# Mutational analysis of a nanobody against a MarR-type protein

The target is an HTH marR-type domain-containing protein from Geobacteraceae, possibly a single domain of it: MEILHSGNMNDTIKKNIDAKTERQARELMLRMARIIESIIIPGKHPLPDLAVTPREINVMLLLGDKGETTMTELAAAIDAPLSTVTRIADKLERKGLILRSRSDRDRRIVVVAASEKGQMLHNSMREHQLAVSHKMLELLGHDEREVFLGLMAKMANGLGEVNR

The starting binder is a nanobody (VHH): QVQLQESGGGLVQPGGSLRLSCTASESSFSIFSEGWYRQISGKERELVARIYILFGITDYSDSVKGRFTITRDNTKNTVYLQMNSLKRGDTAVYYCNAVLFVNFLARGIWGQGTQVTVSS

Folding the sequences together gives this model.
């Protein structure tokens, strides 16, 4: 039980949660995992070069959504130091997924945007995300969809406040 | 490109054991889960065992519970299937599968398969 032997943190959490809540938390974990497994769309490859990391994927999604962004804005958006964002940008540029240039408003500022290849990757990723969302909603009755979306919003807002 | 390389198949007598291995060619991917499927001749591919890396949770088909154990060595990017008490009905081509998942984007990757034959 190497994961459960990771230290006193796991033991402390277990002591502070009643047995029903513990069972519900484990059930939530398992059901989320099975949903994730089931969203695989055979024959689709939204990640054509799978050398990209989770942070690189999230940066590409942000750039495709926002368009041209300063390095400082990108650092704030992914909650990472500028040095980390610079390293991510270096990797994405080497992969041909982004372009860096000078701001038209202030040429001392470096701006980042998705390349043509990067925008195509972004569009493909968004299409797959929407297709998954559509499939999930089709499993729910119309009243259930409203409850589900409300609960998701409640959790998203609460988790966002904890992380500040 | 991520590729999965299986090994460890072969011929074994009923009651015997085999250990399958599956190694991912690159270590920097967002692997969410890894598993073993099998295809018995004339049938569709079916789940045997799966491990969810983030949670460390395992899942087994009923037909192999108590006989097979899936484990992962994160330092080697390798998942193992220990198969004990093998039966003739376990004869199949065994495929490794990995699920990559980031931000609701998912992709499944399959190995080439390794033959397991249980025969006297």
């Amino acid at each position: 039980m190497e994961i459960l032997h990771s230290g006193n943190m796991n033991d402390t959490i277990k002591k502070n949660i009643d047995a029903k809540t513990e069972r519900q938390a484990r059930e939530l974990m398992l059901r989320m995992a099975r949903i994730i497994e089931s969203i695989i769309i055979p024959g689709k490859h939204p990640l054509p070069d799978l050398a990209v990391t989770p942070r690189e994927i999230n940066v590409m999604l942000l750039l495709g959504d926002k368009g041209e962004t300063t390095m400082t804005e990108l650092a704030a958006a992914i909650d990472a130091p500028l040095s980390t964002v610079t390293r991510i940008a270096d990797k994405l540029e080497r992969k041909g997924l982004i372009l860096r240039s000078r701001s038209d408003r202030d040429r001392r500022i470096v701006v980042v945007a998705a390349s043509e290849k990067g925008q195509m990757l972004h569009n493909s990723m968004r299409e797959h995300q929407l297709a998954v969302s559509h499939k999930m909603l089709e499993l729910l009755g119309h009243d259930e969809r409203e409850v589900f979306l409300g609960l998701m919003a409640k959790m998203a807002n609460g988790l966002g406040e904890v992380n500040r | 490109q991520v590729q999965l390389q299986e090994s460890g198949g072969g011929l074994v007598q009923p009651g015997g054991s085999l250990r399958l291995s599956c190694t991912a060619s690159e270590s920097s991917f967002s692997i969410f889960s890894e598993g073993w499927y099998r295809q018995i001749s004339g049938k569709e591919r079916e789940l045997v065992a799966r491990i969810y890396i983030l949670f460390g949770i395992t899942d087994y088909s009923d037909s192999v519970k108590g006989r097979f154990t899936i484990t992962r060595d994160n330092t080697k990017n390798t998942v193992y299937l220990q198969m004990n008490s093998l039966k003739r009905g376990d004869t199949a081509v065994y495929y490794c599968n990995a699920v990559l998942f980031v931000n609701f984007l998912a992709r499944g990757i399959w190995g080439q398969g390794t033959q397991v034959t249980v025969s006297s």

The site on the target is mostly helical. It includes a largely hydrophobic stretch from M29 to the loop residues I40 and I41, a segment from L47 to L61, and a helix face from M125 to S133, with charged residues such as E37 and K91. Numbering is sequential along each chain and follows no antibody scheme. All structures are computed, and every binding outcome is a prediction from them rather than a measurement.

## 1. F29S, V99L and L100F

The prediction is that F29S in CDR1, with V99L and L100F in CDR3, leaves binding about unchanged. Neither this variant nor the starting design can be placed reliably on the target, so contacts offer no explanation. The starting design remains the current lead.

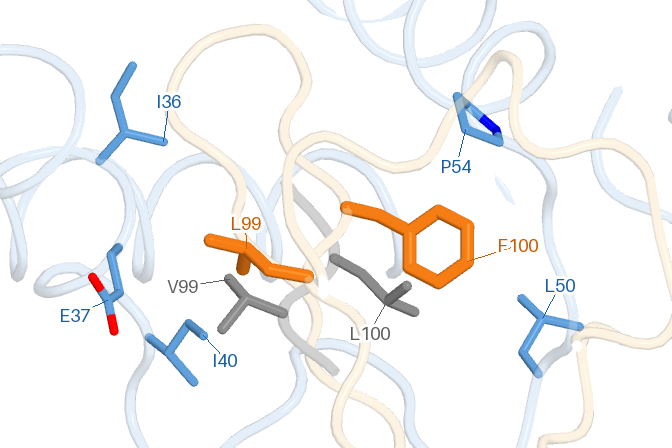
V99L and L100F near target I36, E37, I40, L50 and P54, with old side chains in gray, new ones in orange and target residues in blue. Here and below, any dashes link polar atoms that lie close in one sampled model; a bond that most other predictions lack is treated as absent in the text.

## 2. L100V

Due to L100V, the predicted interaction is undermined. The mutation shortens a hydrophobic CDR3 side chain, but without a dependable binding orientation the loss cannot be traced to a contact. It is not kept.

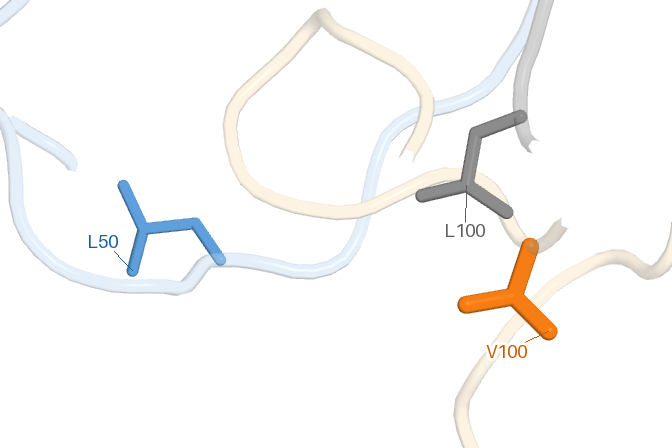
L100V with target L50.

## 3. S30T, F32Y and F101G

The predicted consequence of S30T, F32Y and F101G is weakened binding. CDR1 gains a methyl group and a hydroxyl, while CDR3 exchanges an aromatic residue for flexible glycine. The complex is still too uncertain to show which change matters, and the starting design stays.

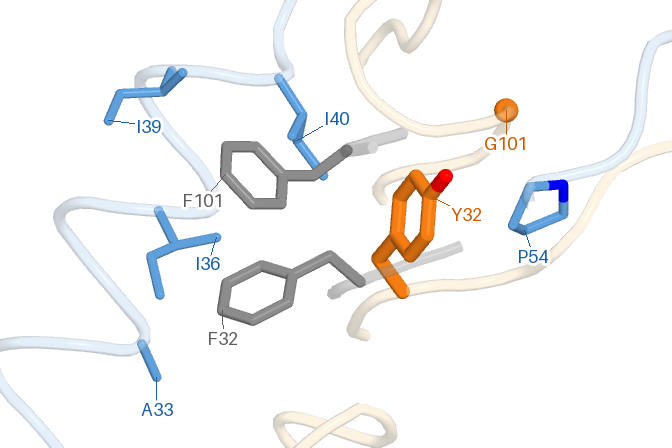
F32Y and F101G with target A33, I36, I39, I40 and P54.

## 4. S30G, F104L and R107W

The expectation is that S30G, F104L and R107W together strengthen binding. The nanobody now adopts a well-defined position, with W107 of CDR3 lying against target P54 and I57. Binder G30 only grazes target P54, and binder L104 sits loosely beside target I39, H128, Q129, V132 and S133.

A broad indole ring plausibly suits a proline and isoleucine surface better than charged arginine does, although this variant does not separate the three mutations. All three enter the current lead.

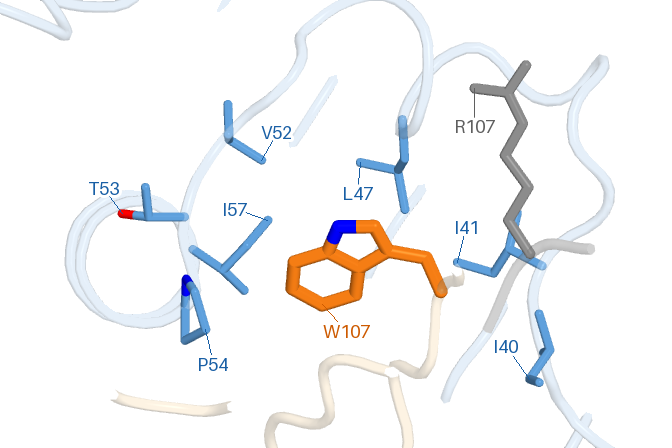
R107W with target I40, I41, L47, V52, T53, P54 and I57.

## 5. D59K, V99L and A106M

With D59K, V99L and A106M, the modelled interaction is weakened. In CDR2, D59 forms a salt bridge with target R34, whereas K59 brings a like charge near that arginine and pairs with target E37. Binder L99 keeps its contact with target I40 and adds E37.

Binder A106 rests on target I39 and I40 and makes a backbone-to-backbone hydrogen bond with I41. Methionine reaches target I36, I40 and V132 but loses that bond. The nanobody shifts, and its W107 leaves target P54. Added bulk at position 106 may contribute, and the set is discarded.

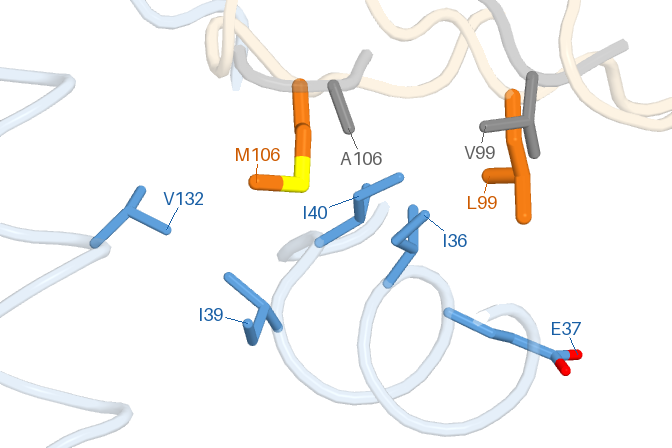
A106M and V99L with target I36, E37, I39, I40 and V132.

## 6. G108E

The computed consequence of G108E is strengthened binding. Glycine at this CDR3 position hardly reaches target I40, while glutamate packs against it, presumably through its methylene groups. Binder V2 also gains contact with target T53, and the salt bridge from binder D59 to target R34 is lost. The added packing appears to outweigh that loss, and E108 is carried forward.

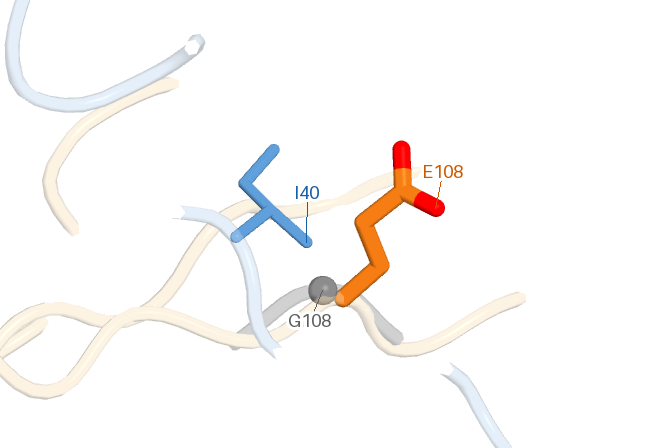
G108E with target I40.

## 7. F32N, L100F and V102S

The prediction is that F32N, L100F and V102S weaken binding. Binder F32 covers target A33 and I36, but asparagine retains only I36. Binder position 102 trades packing against target P54 and I57 for a hydrogen bond to N58, while position 100 stays on target P54.

Elsewhere, binder V2 gains a backbone hydrogen bond to target A51, binder F29 leaves target P54, and binder E26 approaches the like-charged target E56. Replacing two hydrophobic side chains with polar ones is a likely cost. The current lead is unchanged.

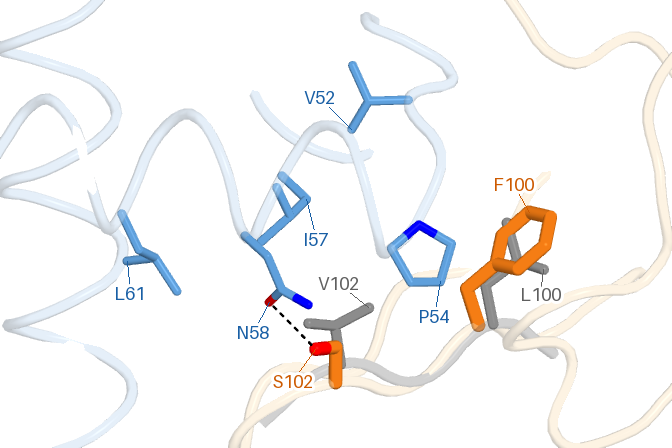
V102S and L100F with target V52, P54, I57, N58 and L61.

## 8. F32A, L105N and W107F

Due to F32A, L105N and W107F, the predicted interaction is severely undermined, and the nanobody no longer has a reliable placement. In the current lead, F32 contacts target A33 and I36, L105 lies among target I41, L47, M125, H128 and Q129, and W107 covers target P54 and I57. Removing nonpolar surface from all three patches probably explains the size of the loss. None of these mutations is kept.

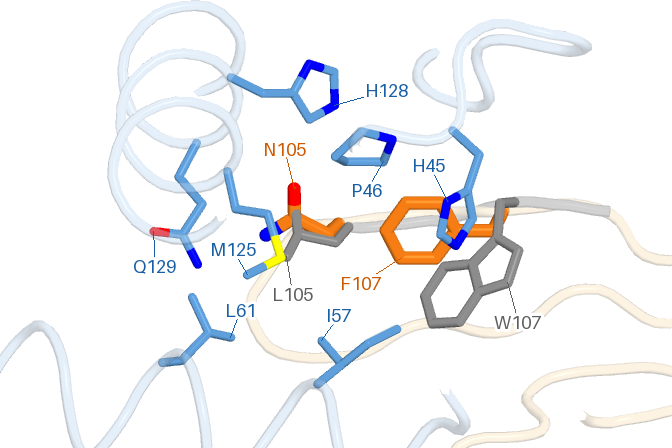
W107F and L105N with target H45, P46, I57, L61, M125, H128 and Q129.

## 9. F101L, L104F and W107R

The predicted consequence of F101L, L104F and W107R is greatly weakened binding, again without a defined complex. In the current lead, F101 rests on target I36, L104 makes only glancing contacts, and W107 sits on target P54 and I57. The variant reverses both CDR3 mutations of variant 4. Returning a charge to the tryptophan's hydrophobic patch is a plausible cause, though not an isolated one, and the lead stands.

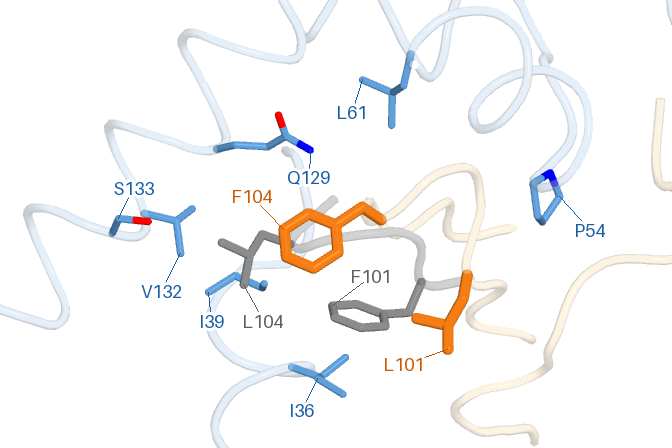
L104F and F101L, laid onto the earlier design's pose, with target I36, I39, P54, L61, Q129, V132 and S133.

## 10. L104F and L105I

The expectation is that L104F and L105I leave binding about the same. Phenylalanine at binder position 104 is as loosely engaged as leucine. Binder I105 keeps target I41, M125 and Q129, and exchanges L47 and H128 for L61. New contacts from binder N103 to target N58 and L61, and from binder W107 to target P48, bring no net advantage, so the lead is retained.

The tolerance of F104 here suggests that the loss in variant 9 comes mainly from its other mutations.

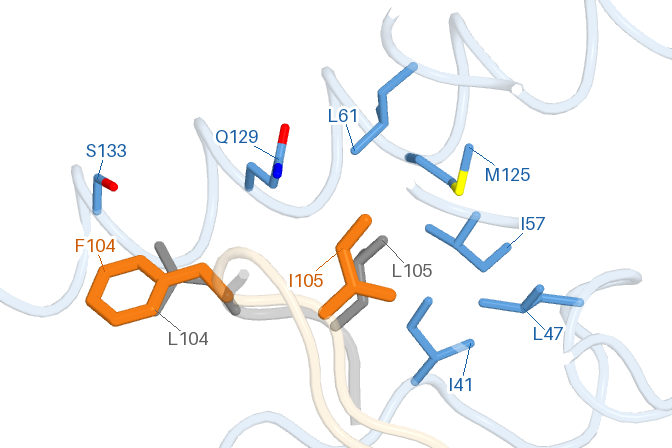
L105I and L104F with target I41, L47, I57, L61, M125, Q129 and S133.

## 11. F29L, Y52S and E108R

With F29L, Y52S and E108R, the modelled interaction is undermined. Y52 in CDR2 lies against target A33 and E37 and hydrogen bonds to E37, whereas serine makes no lasting contact. Binder L29 keeps target P54 but loses R55. Binder R108 stays on target I40 and adds a salt bridge to E37.

Other losses include the salt bridge between binder E26 and target K91. The new charge pair apparently cannot offset these changes, and the variant is dropped.

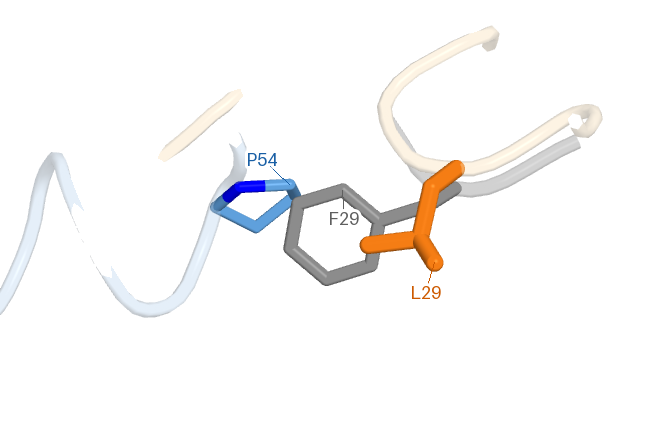
F29L with target P54, the old binder laid onto the new pose.

## 12. I57M, V99I and L100F

The computed consequence of I57M, V99I and L100F is stronger binding. In CDR2, isoleucine contacts only target M29, while the longer, flexible methionine also reaches target I3 and L30. Binder I99 and F100 keep the existing contacts with target I40 and P54, respectively, using larger side chains. Fuller hydrophobic coverage is a reasonable explanation, but no single mutation can be credited. All three join the current lead.

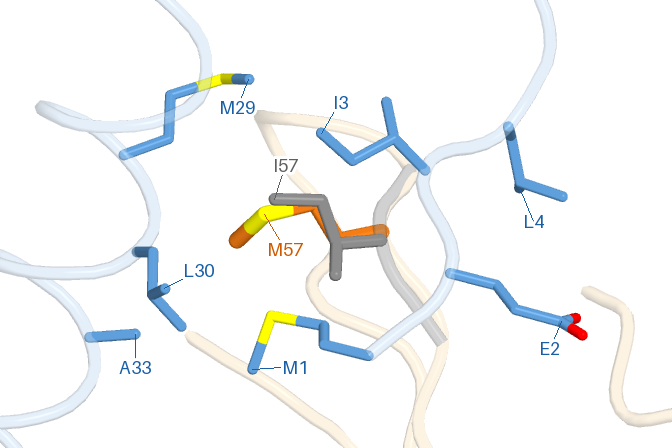
I57M with target M1 to L4, M29, L30 and A33.

## 13. F101V

The prediction is that F101V leaves binding essentially unchanged. Both side chains pack against target I36, which suggests that this CDR3 contact does not require an aromatic ring. The current lead keeps F101.

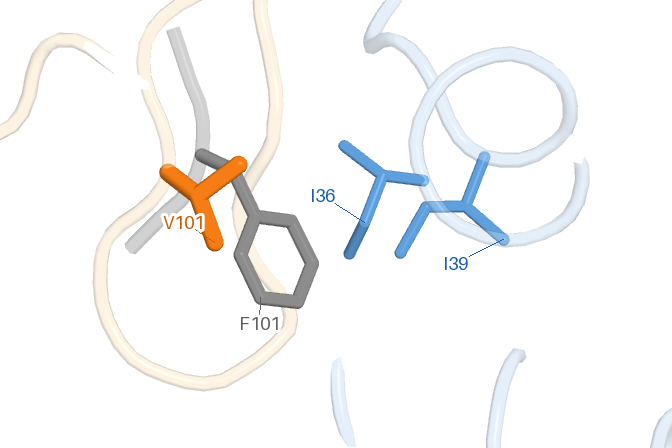
F101V with target I36 and I39.

## 14. A106K

Due to A106K, the predicted interaction is weakened. Lysine hydrogen bonds to the backbone of target I36, E37 and I39 and packs against I39 and I41. However, it gives up alanine's contact with target I40 and the backbone-to-backbone bond with I41. Binder Y52, M57 and I99 also lose their packing against target A33, M29 and I40, respectively.

Methionine loses the same backbone bond in variant 5, so a small residue here probably lets the two main chains meet. Binder A106 stays.

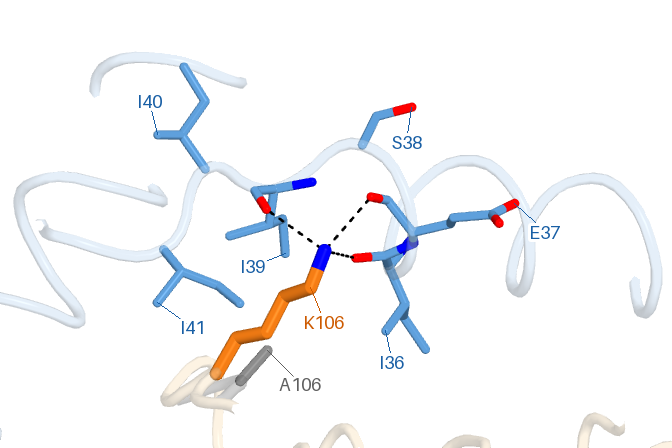
A106K with target I36, E37, S38, I39, I40 and I41.

## 15. S28L, E34V and D59G

The predicted consequence of S28L, E34V and D59G is strengthened binding. CDR1 positions 28 and 34 make no persistent target contact before or after, and binder position 59 merely goes from brushing target R34 to brushing I3, L4 and H5.

Elsewhere, binder V2 gains packing and a backbone hydrogen bond with target A51, binder E26 meets target T53, and binder F29 leaves target P54 and R55. The mutated residues' own contacts do not explain the gain, which may be indirect. The variant becomes the current lead.

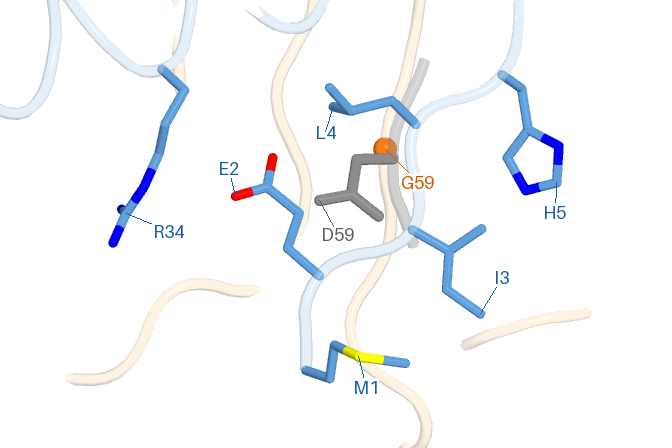
D59G with target M1 to H5 and R34.

## 16. G30S and V102F

The expectation is that G30S and V102F strengthen binding. Binder position 30 returns to its starting serine and still only skims target P54. At binder position 102, valine contacts target P54, whereas phenylalanine lies farther along that helix, against N58 and L61. The ring's reach is the likelier source of the gain, although the mutations are not tested separately. Both are carried forward.

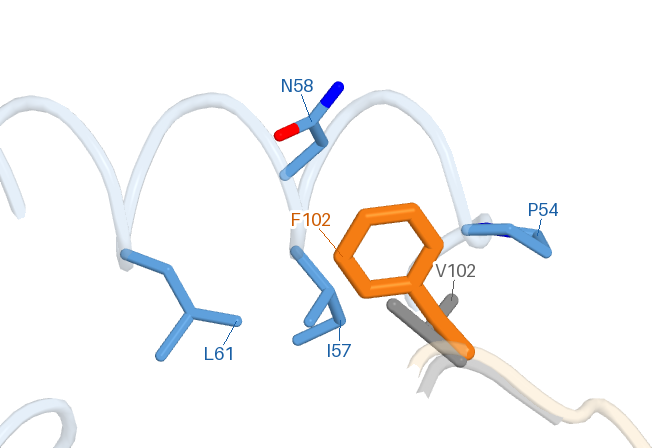
V102F with target P54, I57, N58 and L61.

## 17. F29L, N103G and W107R

With F29L, N103G and W107R, the modelled interaction is severely undermined, and no dependable complex remains. In the current lead, F29 has no stable target contact, and N103 makes a backbone hydrogen bond to target Q129. Binder W107 is by now surrounded by target L47, P48, V52, T53, P54 and I57, and hydrogen bonds to the backbone of V52.

Arginine is a poor chemical match for that mostly nonpolar pocket, and glycine may also loosen CDR3. The variant is rejected.

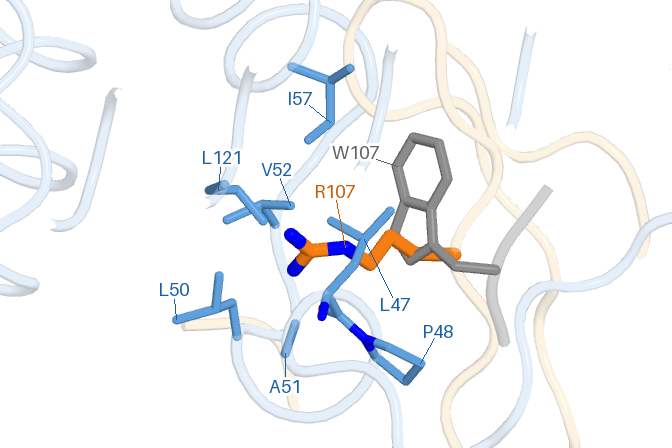
W107R, laid onto the earlier design's pose, with target L47, P48, L50, A51, V52, I57 and L121.

## 18. Y52H and F101L

The computed consequence of Y52H and F101L is weakened binding. Binder Y52 packs against target A33 and hydrogen bonds to E37, while the shorter histidine scarcely reaches either. Binder L101 keeps the contact with target I36. Since valine is tolerated at that position in variant 13, losing the tyrosine is the more probable cause. Neither mutation is kept.

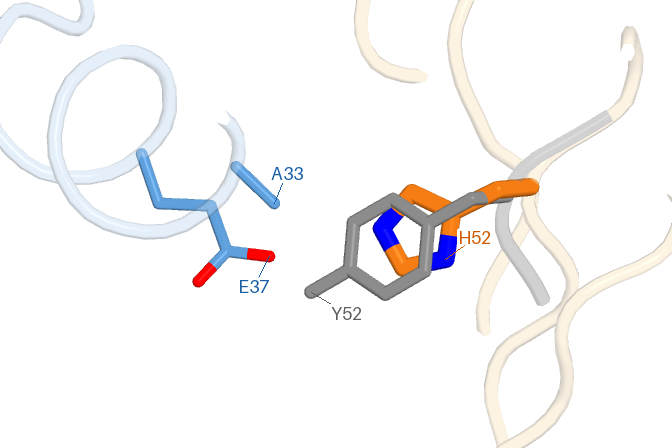
Y52H with target A33 and E37.

## The best design and what the target favors

The best design overall is variant 16: QVQLQESGGGLVQPGGSLRLSCTASESLFSIFSVGWYRQISGKERELVARIYILFGMTGYSDSVKGRFTITRDNTKNTVYLQMNSLKRGDTAVYYCNAIFFFNLLAWEIWGQGTQVTVSS

It carries S28L, E34V, I57M, D59G, V99I, L100F, V102F, F104L, R107W and G108E. It is predicted to bind far better than the starting design, and its interface is modelled with confidence.

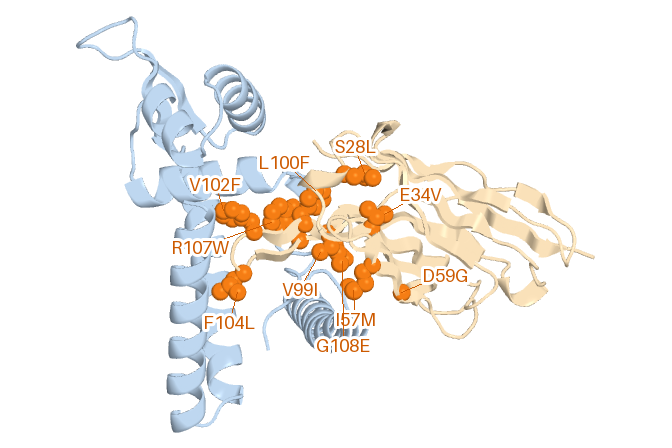
The whole final complex, with the target in pale blue, the binder in pale orange and side chains that differ from the start as orange spheres.

The predictions favor a largely hydrophobic CDR3, supported by backbone hydrogen bonds. Its apparent anchor is tryptophan at 107, in the pocket between target L47 and I57. Every variant that replaces it loses its defined placement, although each also carries other mutations. Position 106 favors a small side chain such as alanine, which allows backbone pairing with target I41. Position 105 accepts leucine or isoleucine against target M125 and Q129, and position 102 suits phenylalanine against target N58 and L61. Binder I99 and E108 cover target I40, binder F100 covers target P54, and either phenylalanine or valine at 101 serves for target I36.

Outside CDR3, the models favor tyrosine at 52 to reach target E37, phenylalanine at 32 on target A33 and I36, and hydrophobic residues at 55 and 57 on target M29. At the edge, binder Q1, V2 and I109 gather around target A51, and binder E26 pairs with target K91.

The predictions argue against replacing binder W107, placing a long side chain at 106, shortening Y52, or making positions 32, 102 and 105 small or polar. In these models, a new salt bridge or side-chain hydrogen bond does not make up for lost hydrophobic packing or backbone pairing.